The target is a bacterial tRNA (cytidine(34)-2'-O)-methyltransferase.

Target sequence: MFTLTLIEPEIPPNTGNIARLCAATGTRLEVVGPIGFSMDDKAVKRAGLDYWDQVDLLRILDKASFLDGLNPEQCHFFSTKALTPYHQAKYQPGDRLIFGAETRGLGPEILARFAHKTVLVPIFNPKVRSLNLSNTAALALYEALRQTGALDQPCW

Starting binder sequence: LLEELRAFFGSPARSVRFVRDLGAFLRRRLGLSERESDEVLADVFVAINARHRRLEEEDRRRRGQ

Modelled complex:
Amino acid sequence: MFTLTLIEPEIPPNTGNIARLCAATGTRLEVVGPIGFSMDDKAVKRAGLDYWDQVDLLRILDKASFLDGLNPEQCHFFSTKALTPYHQAKYQPGDRLIFGAETRGLGPEILARFAHKTVLVPIFNPKVRSLNLSNTAALALYEALRQTGALDQPCW
Amino acid sequence: LLEELRAFFGSPARSVRFVRDLGAFLRRRLGLSERESDEVLADVFVAINARHRRLEEEDRRRRGQ
């Protein structure tokens, strides 16, 4: 089982869409640090539809303590500032796929602290700076699922 | 240069201290906003990391002869 971790997400529909992704795949969702919207926000609820009770959601308020408790070898930090393409990283069951805020990203201290565990999703048009957070989360999770043989399990 | 970059990236505490010190300079001495300073810091770190990787690749090629 993987964990998707959102550090200080900013846009309620993205968080709701990622919750739906987590429910569909049996993935734990962590939301870390202060956020500017309520998890009861109508936009979050609409994006998650009827799937919110199917997601293993953990709300973590203390960002610094969360970061201090991480085992970096079990983490992959997604950033457009990284140099390693995400598909070249090795994913193991129990790993965290970690994403920053939509407009601010992970921030320079996280990038410096965890530099050896940062990965990017390649973008081939220099006029496009990033993908939507929910799209990036889906790409990341399904690559991790592919590498660990999880996609070969019987579905529906 | 390569040895110095290896030492820098081998110490997360040193890397974080560098980012904090430069960030404080950018805000206090150059008057950048927190957002502006964070963007500059990220770009600087990317540039340093990219140079480290290039020098590592060059060293690997030289040793392969």

All structures and binding outcomes here are computed predictions, and none has been measured experimentally.

The first variant carries the swap F45S in the binder's third helix, and its predicted effect is negative. In the starting design, the F45 ring rests against the target's L111, A112 and A115. With serine, the binder cannot be placed reliably on the target, which suggests that a small polar side chain is a poor cover for this nonpolar patch. The starting design remains the incumbent, the best design so far.

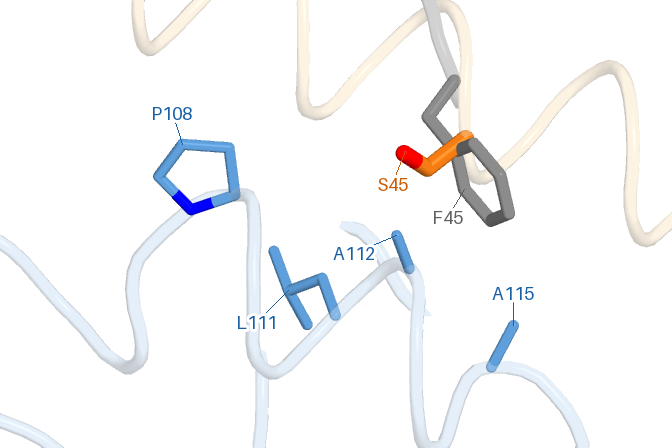
F45S beside target P108, L111, A112 and A115, with the old side chain in gray, the new one in orange and target residues in blue. Each close-up shows one of several predicted models, with close polar atoms joined by dashes; a bond that most other predictions lack is treated as absent in the text.

One turn along the same helix, N49M is expected to enhance affinity greatly. Asparagine contacts the target's L83, whereas methionine reaches both L83 and A115. Binder V46 also gains contacts with target A82 and L83, although binder E39 loses its salt bridge to target K81. A flexible, nonpolar chain probably suits the space between leucine and alanine better than an amide does. This variant becomes the incumbent, and N49M is carried forward.

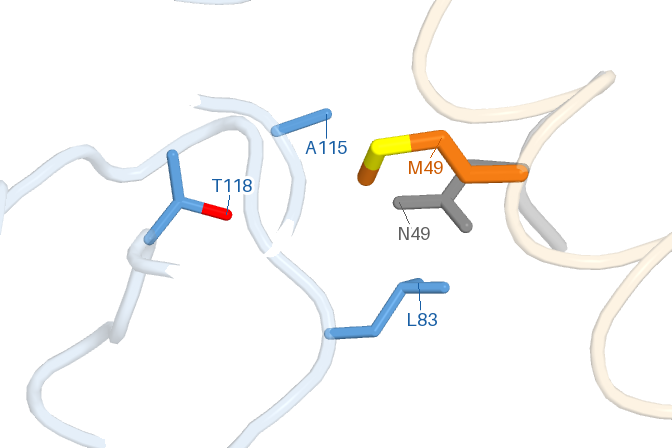
N49M with the target's L83, A115 and T118.

With R20E, in the second helix, predicted affinity decreases sharply. The incumbent's arginine lies against target E109 and forms a salt bridge with it, while the variant has no dependable binding geometry. The likely cause is that an attractive charge pair has become two acids facing each other. R20 stays.

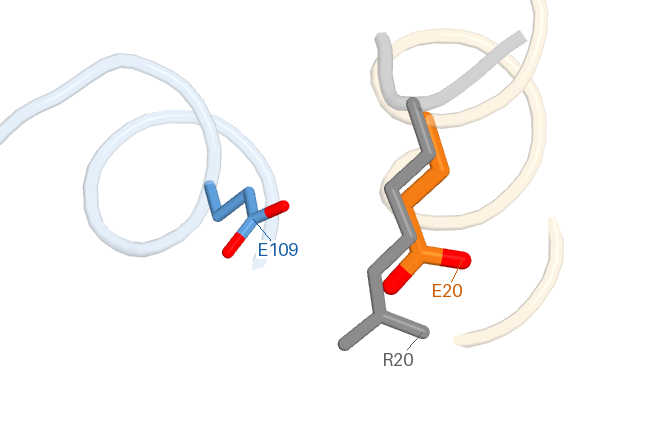
R20E and the target's E109.

S15V, also in the second helix, is predicted to be strongly deleterious. Serine sits against target A112, and with valine the binder's position becomes uncertain. A nonpolar residue might seem a natural partner for alanine, but the swap removes a hydroxyl, which may be useful so near the target's polar backbone.

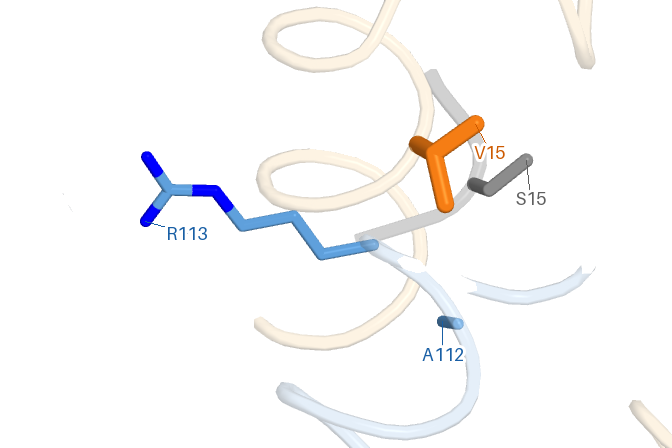
S15V next to target residues A112 and R113.

For D43W, in the third helix, the predicted effect is negative. Aspartate forms a salt bridge with target K81. Tryptophan instead lies against that lysine, and binder E39 regains its own bridge to it. Apparently these contacts do not repay the loss of the charge pair at position 43, and the incumbent is kept.

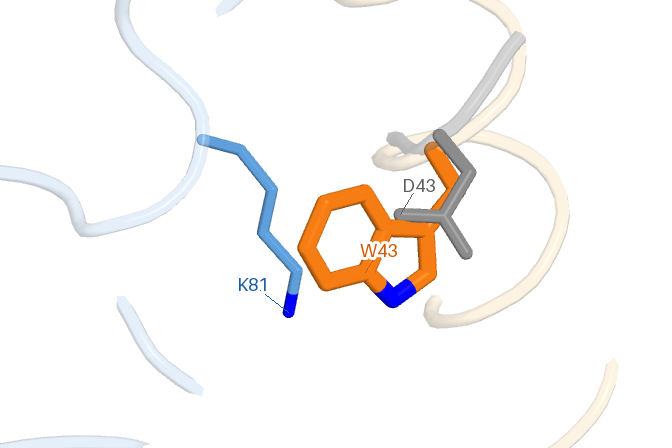
D43W alongside K81 of the target.

Farther along that helix, R53Q is expected to reduce affinity. Arginine leans on target L83 and hydrogen-bonds to T84. The shorter glutamine only grazes L83 and lacks the hydrogen bond, and binder V46 loses touch with target A82. Polarity alone seems insufficient here without arginine's reach.

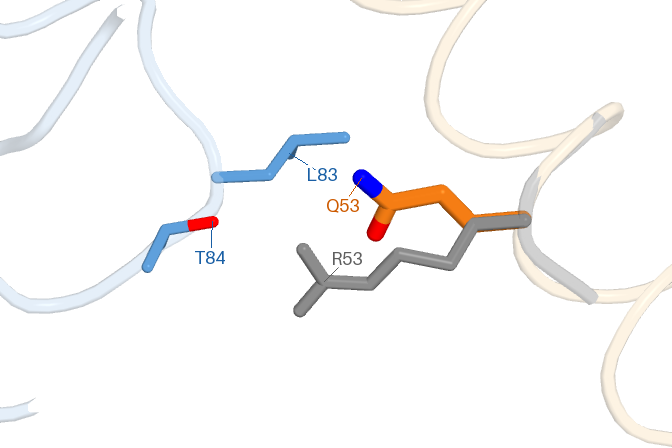
R53Q with target L83 and T84.

The next variant, V46R, has a strongly negative predicted effect. From the middle of the third helix, valine contacts the target loop at K81, A82 and L83. Arginine yields no trustworthy model of the complex. It plausibly crowds a site suited to a compact side chain while bringing positive charge close to the target's lysine.

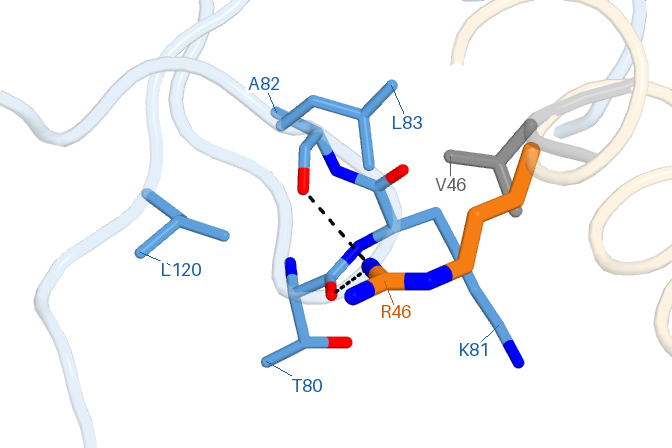
V46R among target residues T80, K81, A82, L83 and L120.

Predicted affinity decreases steeply with F45Y. In the incumbent, phenylalanine covers the target's A112 and A115, and adding a single hydroxyl leaves the binding mode unresolved. An aromatic ring is evidently not enough. The hydroxyl may lack room, or it may have to shed water without finding a hydrogen-bond partner.

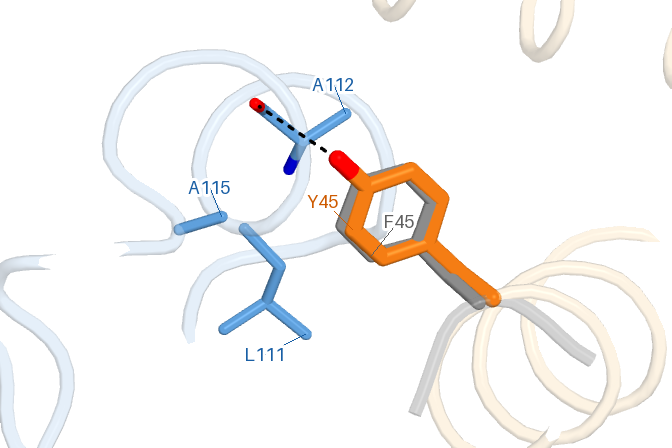
F45Y beside the target's L111, A112 and A115.

R53L is predicted to be highly deleterious. Leucine could in principle pair with target L83, yet it makes only faint contact there and cannot replace arginine's hydrogen bond to target T84. Binder V46 loses its contact with target A82, while binder E39 recovers its bridge to target K81. Taken with glutamine, this suggests that the position needs both length and a polar tip.

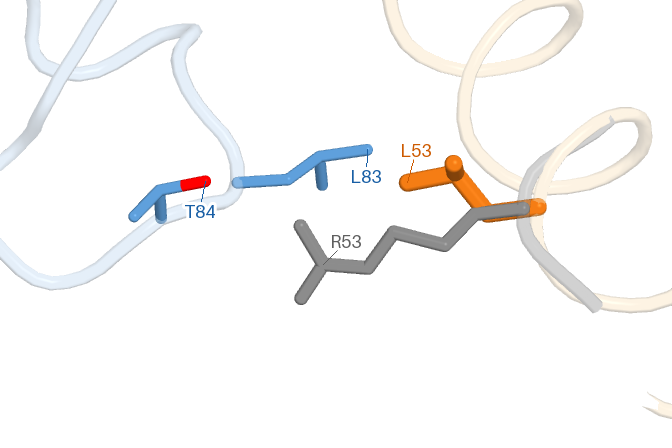
R53L near L83 and T84 of the target.

The swap F45R is expected to reduce affinity substantially. Where phenylalanine lies over target A112 and A115, arginine gives no well-defined complex. Placing a charge against these small nonpolar residues is probably costly. Serine, tyrosine and arginine differ widely in shape, but all add polarity, and all fall behind phenylalanine.

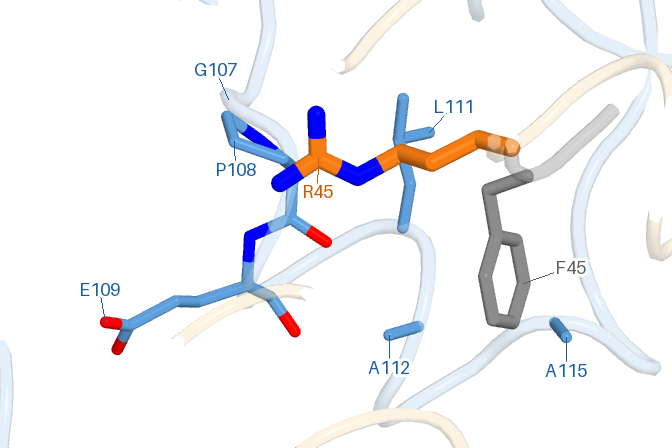
F45R laid onto the incumbent's pose, with target G107, P108, E109, L111, A112 and A115.

Near the start of the second helix, P12Y has a large negative predicted effect. Proline contacts target R113, and the tyrosine variant cannot be positioned with confidence. The larger ring may not fit, or proline's rigid backbone may help set up the start of the helix.

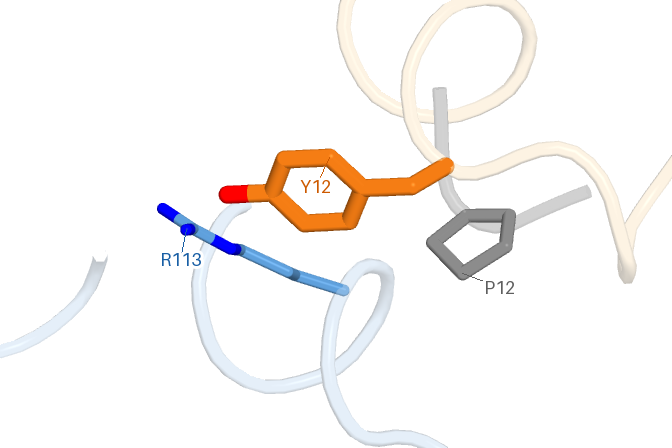
P12Y superimposed on the incumbent's pose, beside target R113.

With A50W, in the third helix, predicted affinity decreases greatly. Both alanine and tryptophan touch target L83, so the informative changes lie elsewhere: binder V46 loses target A82 and L83, and binder V16 loses target E109. The bulky ring may act as a wedge, keeping its own contact while displacing others on both helices.

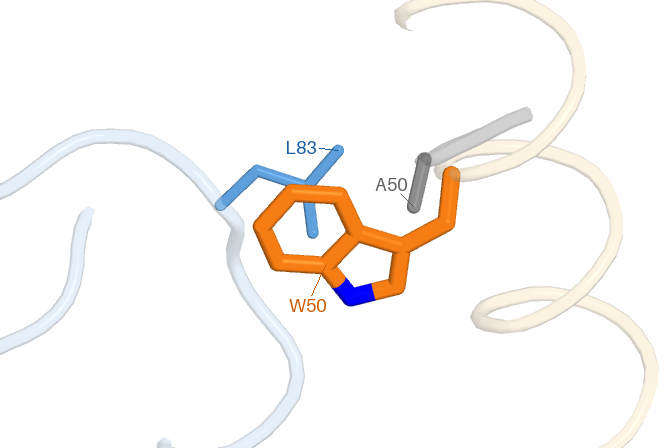
A50W and the target's L83.

F9Y, in the first helix, is predicted to be strongly deleterious. Phenylalanine merely brushes target H116, and tyrosine makes no consistent contact with the target. So small a change in contacts does not explain so large an effect.

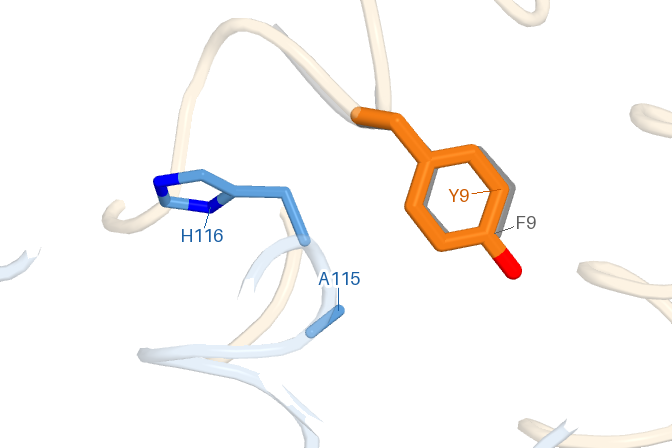
F9Y with target residues A115 and H116.

P12W is expected to reduce affinity by a wide margin. Proline's contact with target R113 gives way to an uncertain arrangement of the two proteins, as it does with tyrosine. Aromatic rings often stack well on arginine, but any such benefit here seems outweighed by their bulk or by the loss of proline's backbone constraint.

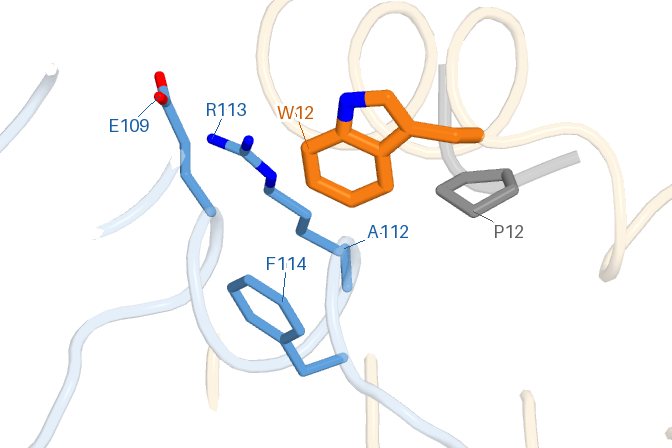
P12W overlaid on the incumbent's pose, with target E109, A112, R113 and F114.

For F9S, the predicted effect is strongly negative. The incumbent's ring has only a glancing contact with target H116, yet with serine no reliable complex emerges. Again the contacts offer little explanation. Since both tyrosine and serine fare badly, F9 may support the binder's own fold.

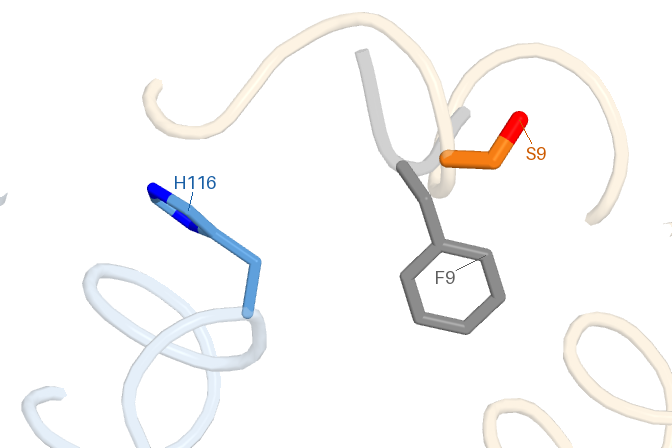
F9S near H116 of the target.

In the third helix, L41W brings a large decrease in predicted affinity. Leucine rests on target P108, and with tryptophan the binder's placement is in doubt. Proline presents a rigid surface, so there is probably too little space for a larger side chain. The incumbent still carries N49M alone.

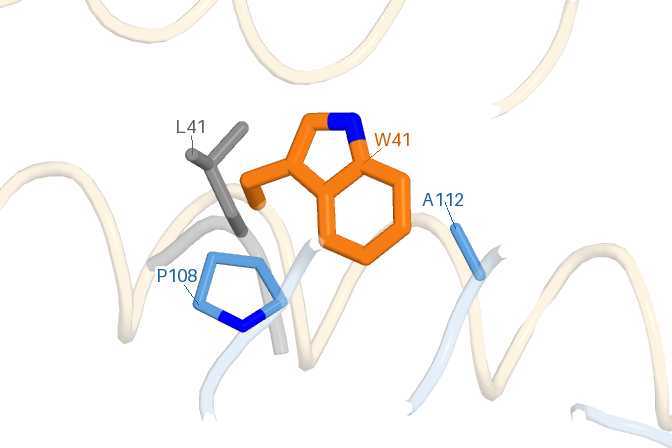
L41W beside target P108 and A112.

At the same position, L41A brings a large increase in predicted affinity. Alanine hardly reaches target P108, but the neighboring binder residue A42 now contacts that proline. Binder E39 also regains its salt bridge to target K81, while binder V46 loses target A82. Trimming the side chain may let the helix settle into a better position, which also fits the tryptophan result. L41A+N49M becomes the incumbent.

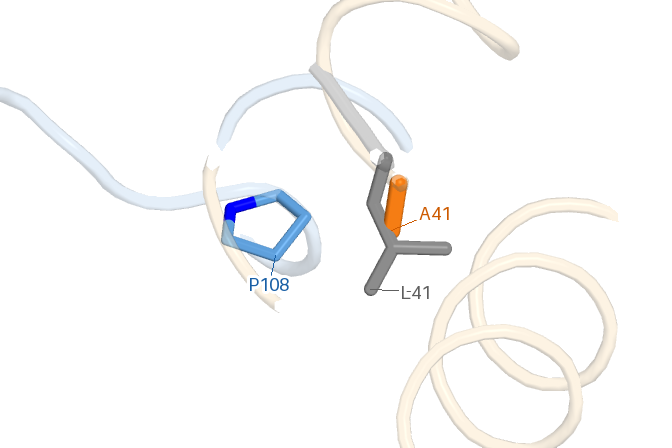
L41A and the target's P108.

S15T is predicted to be roughly neutral. Threonine keeps serine's contact with target A112 and adds a hydrogen bond to that residue's backbone, while binder V16 loses its contact with A112. The gain and loss may cancel. Because threonine resembles valine in shape, the hydroxyl is the likely reason that it is tolerated where valine is not. The incumbent keeps S15.

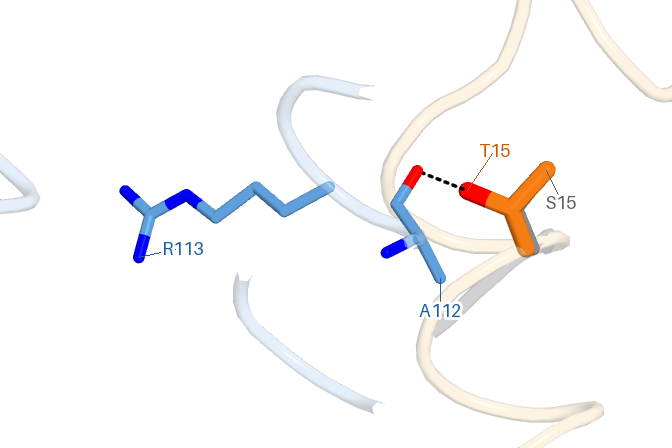
S15T with the target's A112 and R113.

The best design overall is L41A+N49M, which has a confidently modelled interface and is predicted to bind far better than the starting design.

Final binder sequence: LLEELRAFFGSPARSVRFVRDLGAFLRRRLGLSERESDEVAADVFVAIMARHRRLEEEDRRRRGQ

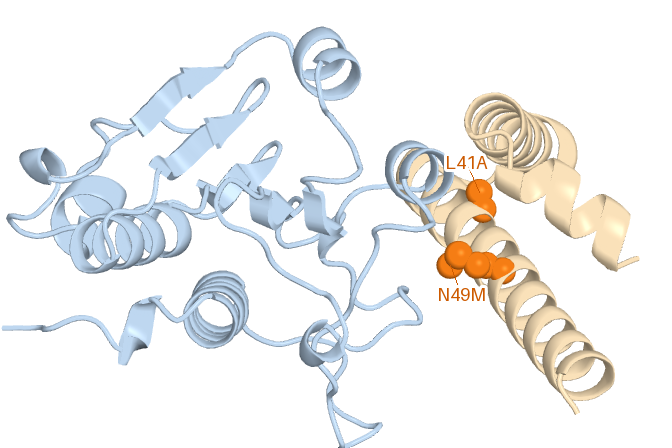
The whole final complex, with the target in pale blue, the binder in pale orange and the side chains changed by L41A+N49M as orange spheres.

The predictions favor a binder that uses two helices to cover the target's nonpolar surface at P108, A112, A115 and L83. On the binder, this calls for phenylalanine at 45, a compact nonpolar residue such as valine at 46, and a longer, flexible one such as methionine at 49. Small side chains are favored at 41 and 50, apparently because they let their neighbors reach the target. Binder V16, V19, D38 and A42 also line the interface, though no swap tests them.

Around this patch, the predictions favor matched polar partners: binder R20 for target E109, binder D43 and the untested E39 for target K81, and the long binder R53 for a hydrogen bond to target T84. Binder position 15 suits a small residue with a hydroxyl, either serine or threonine, and P12 and F9 are best retained, perhaps for structural reasons. The changes to avoid in the binder, according to these predictions, are added polarity at 45, a long charged residue at 46, bulky rings at 12, 41 or 50, loss of the complementary charges at 20 and 43, and a shorter side chain at 53.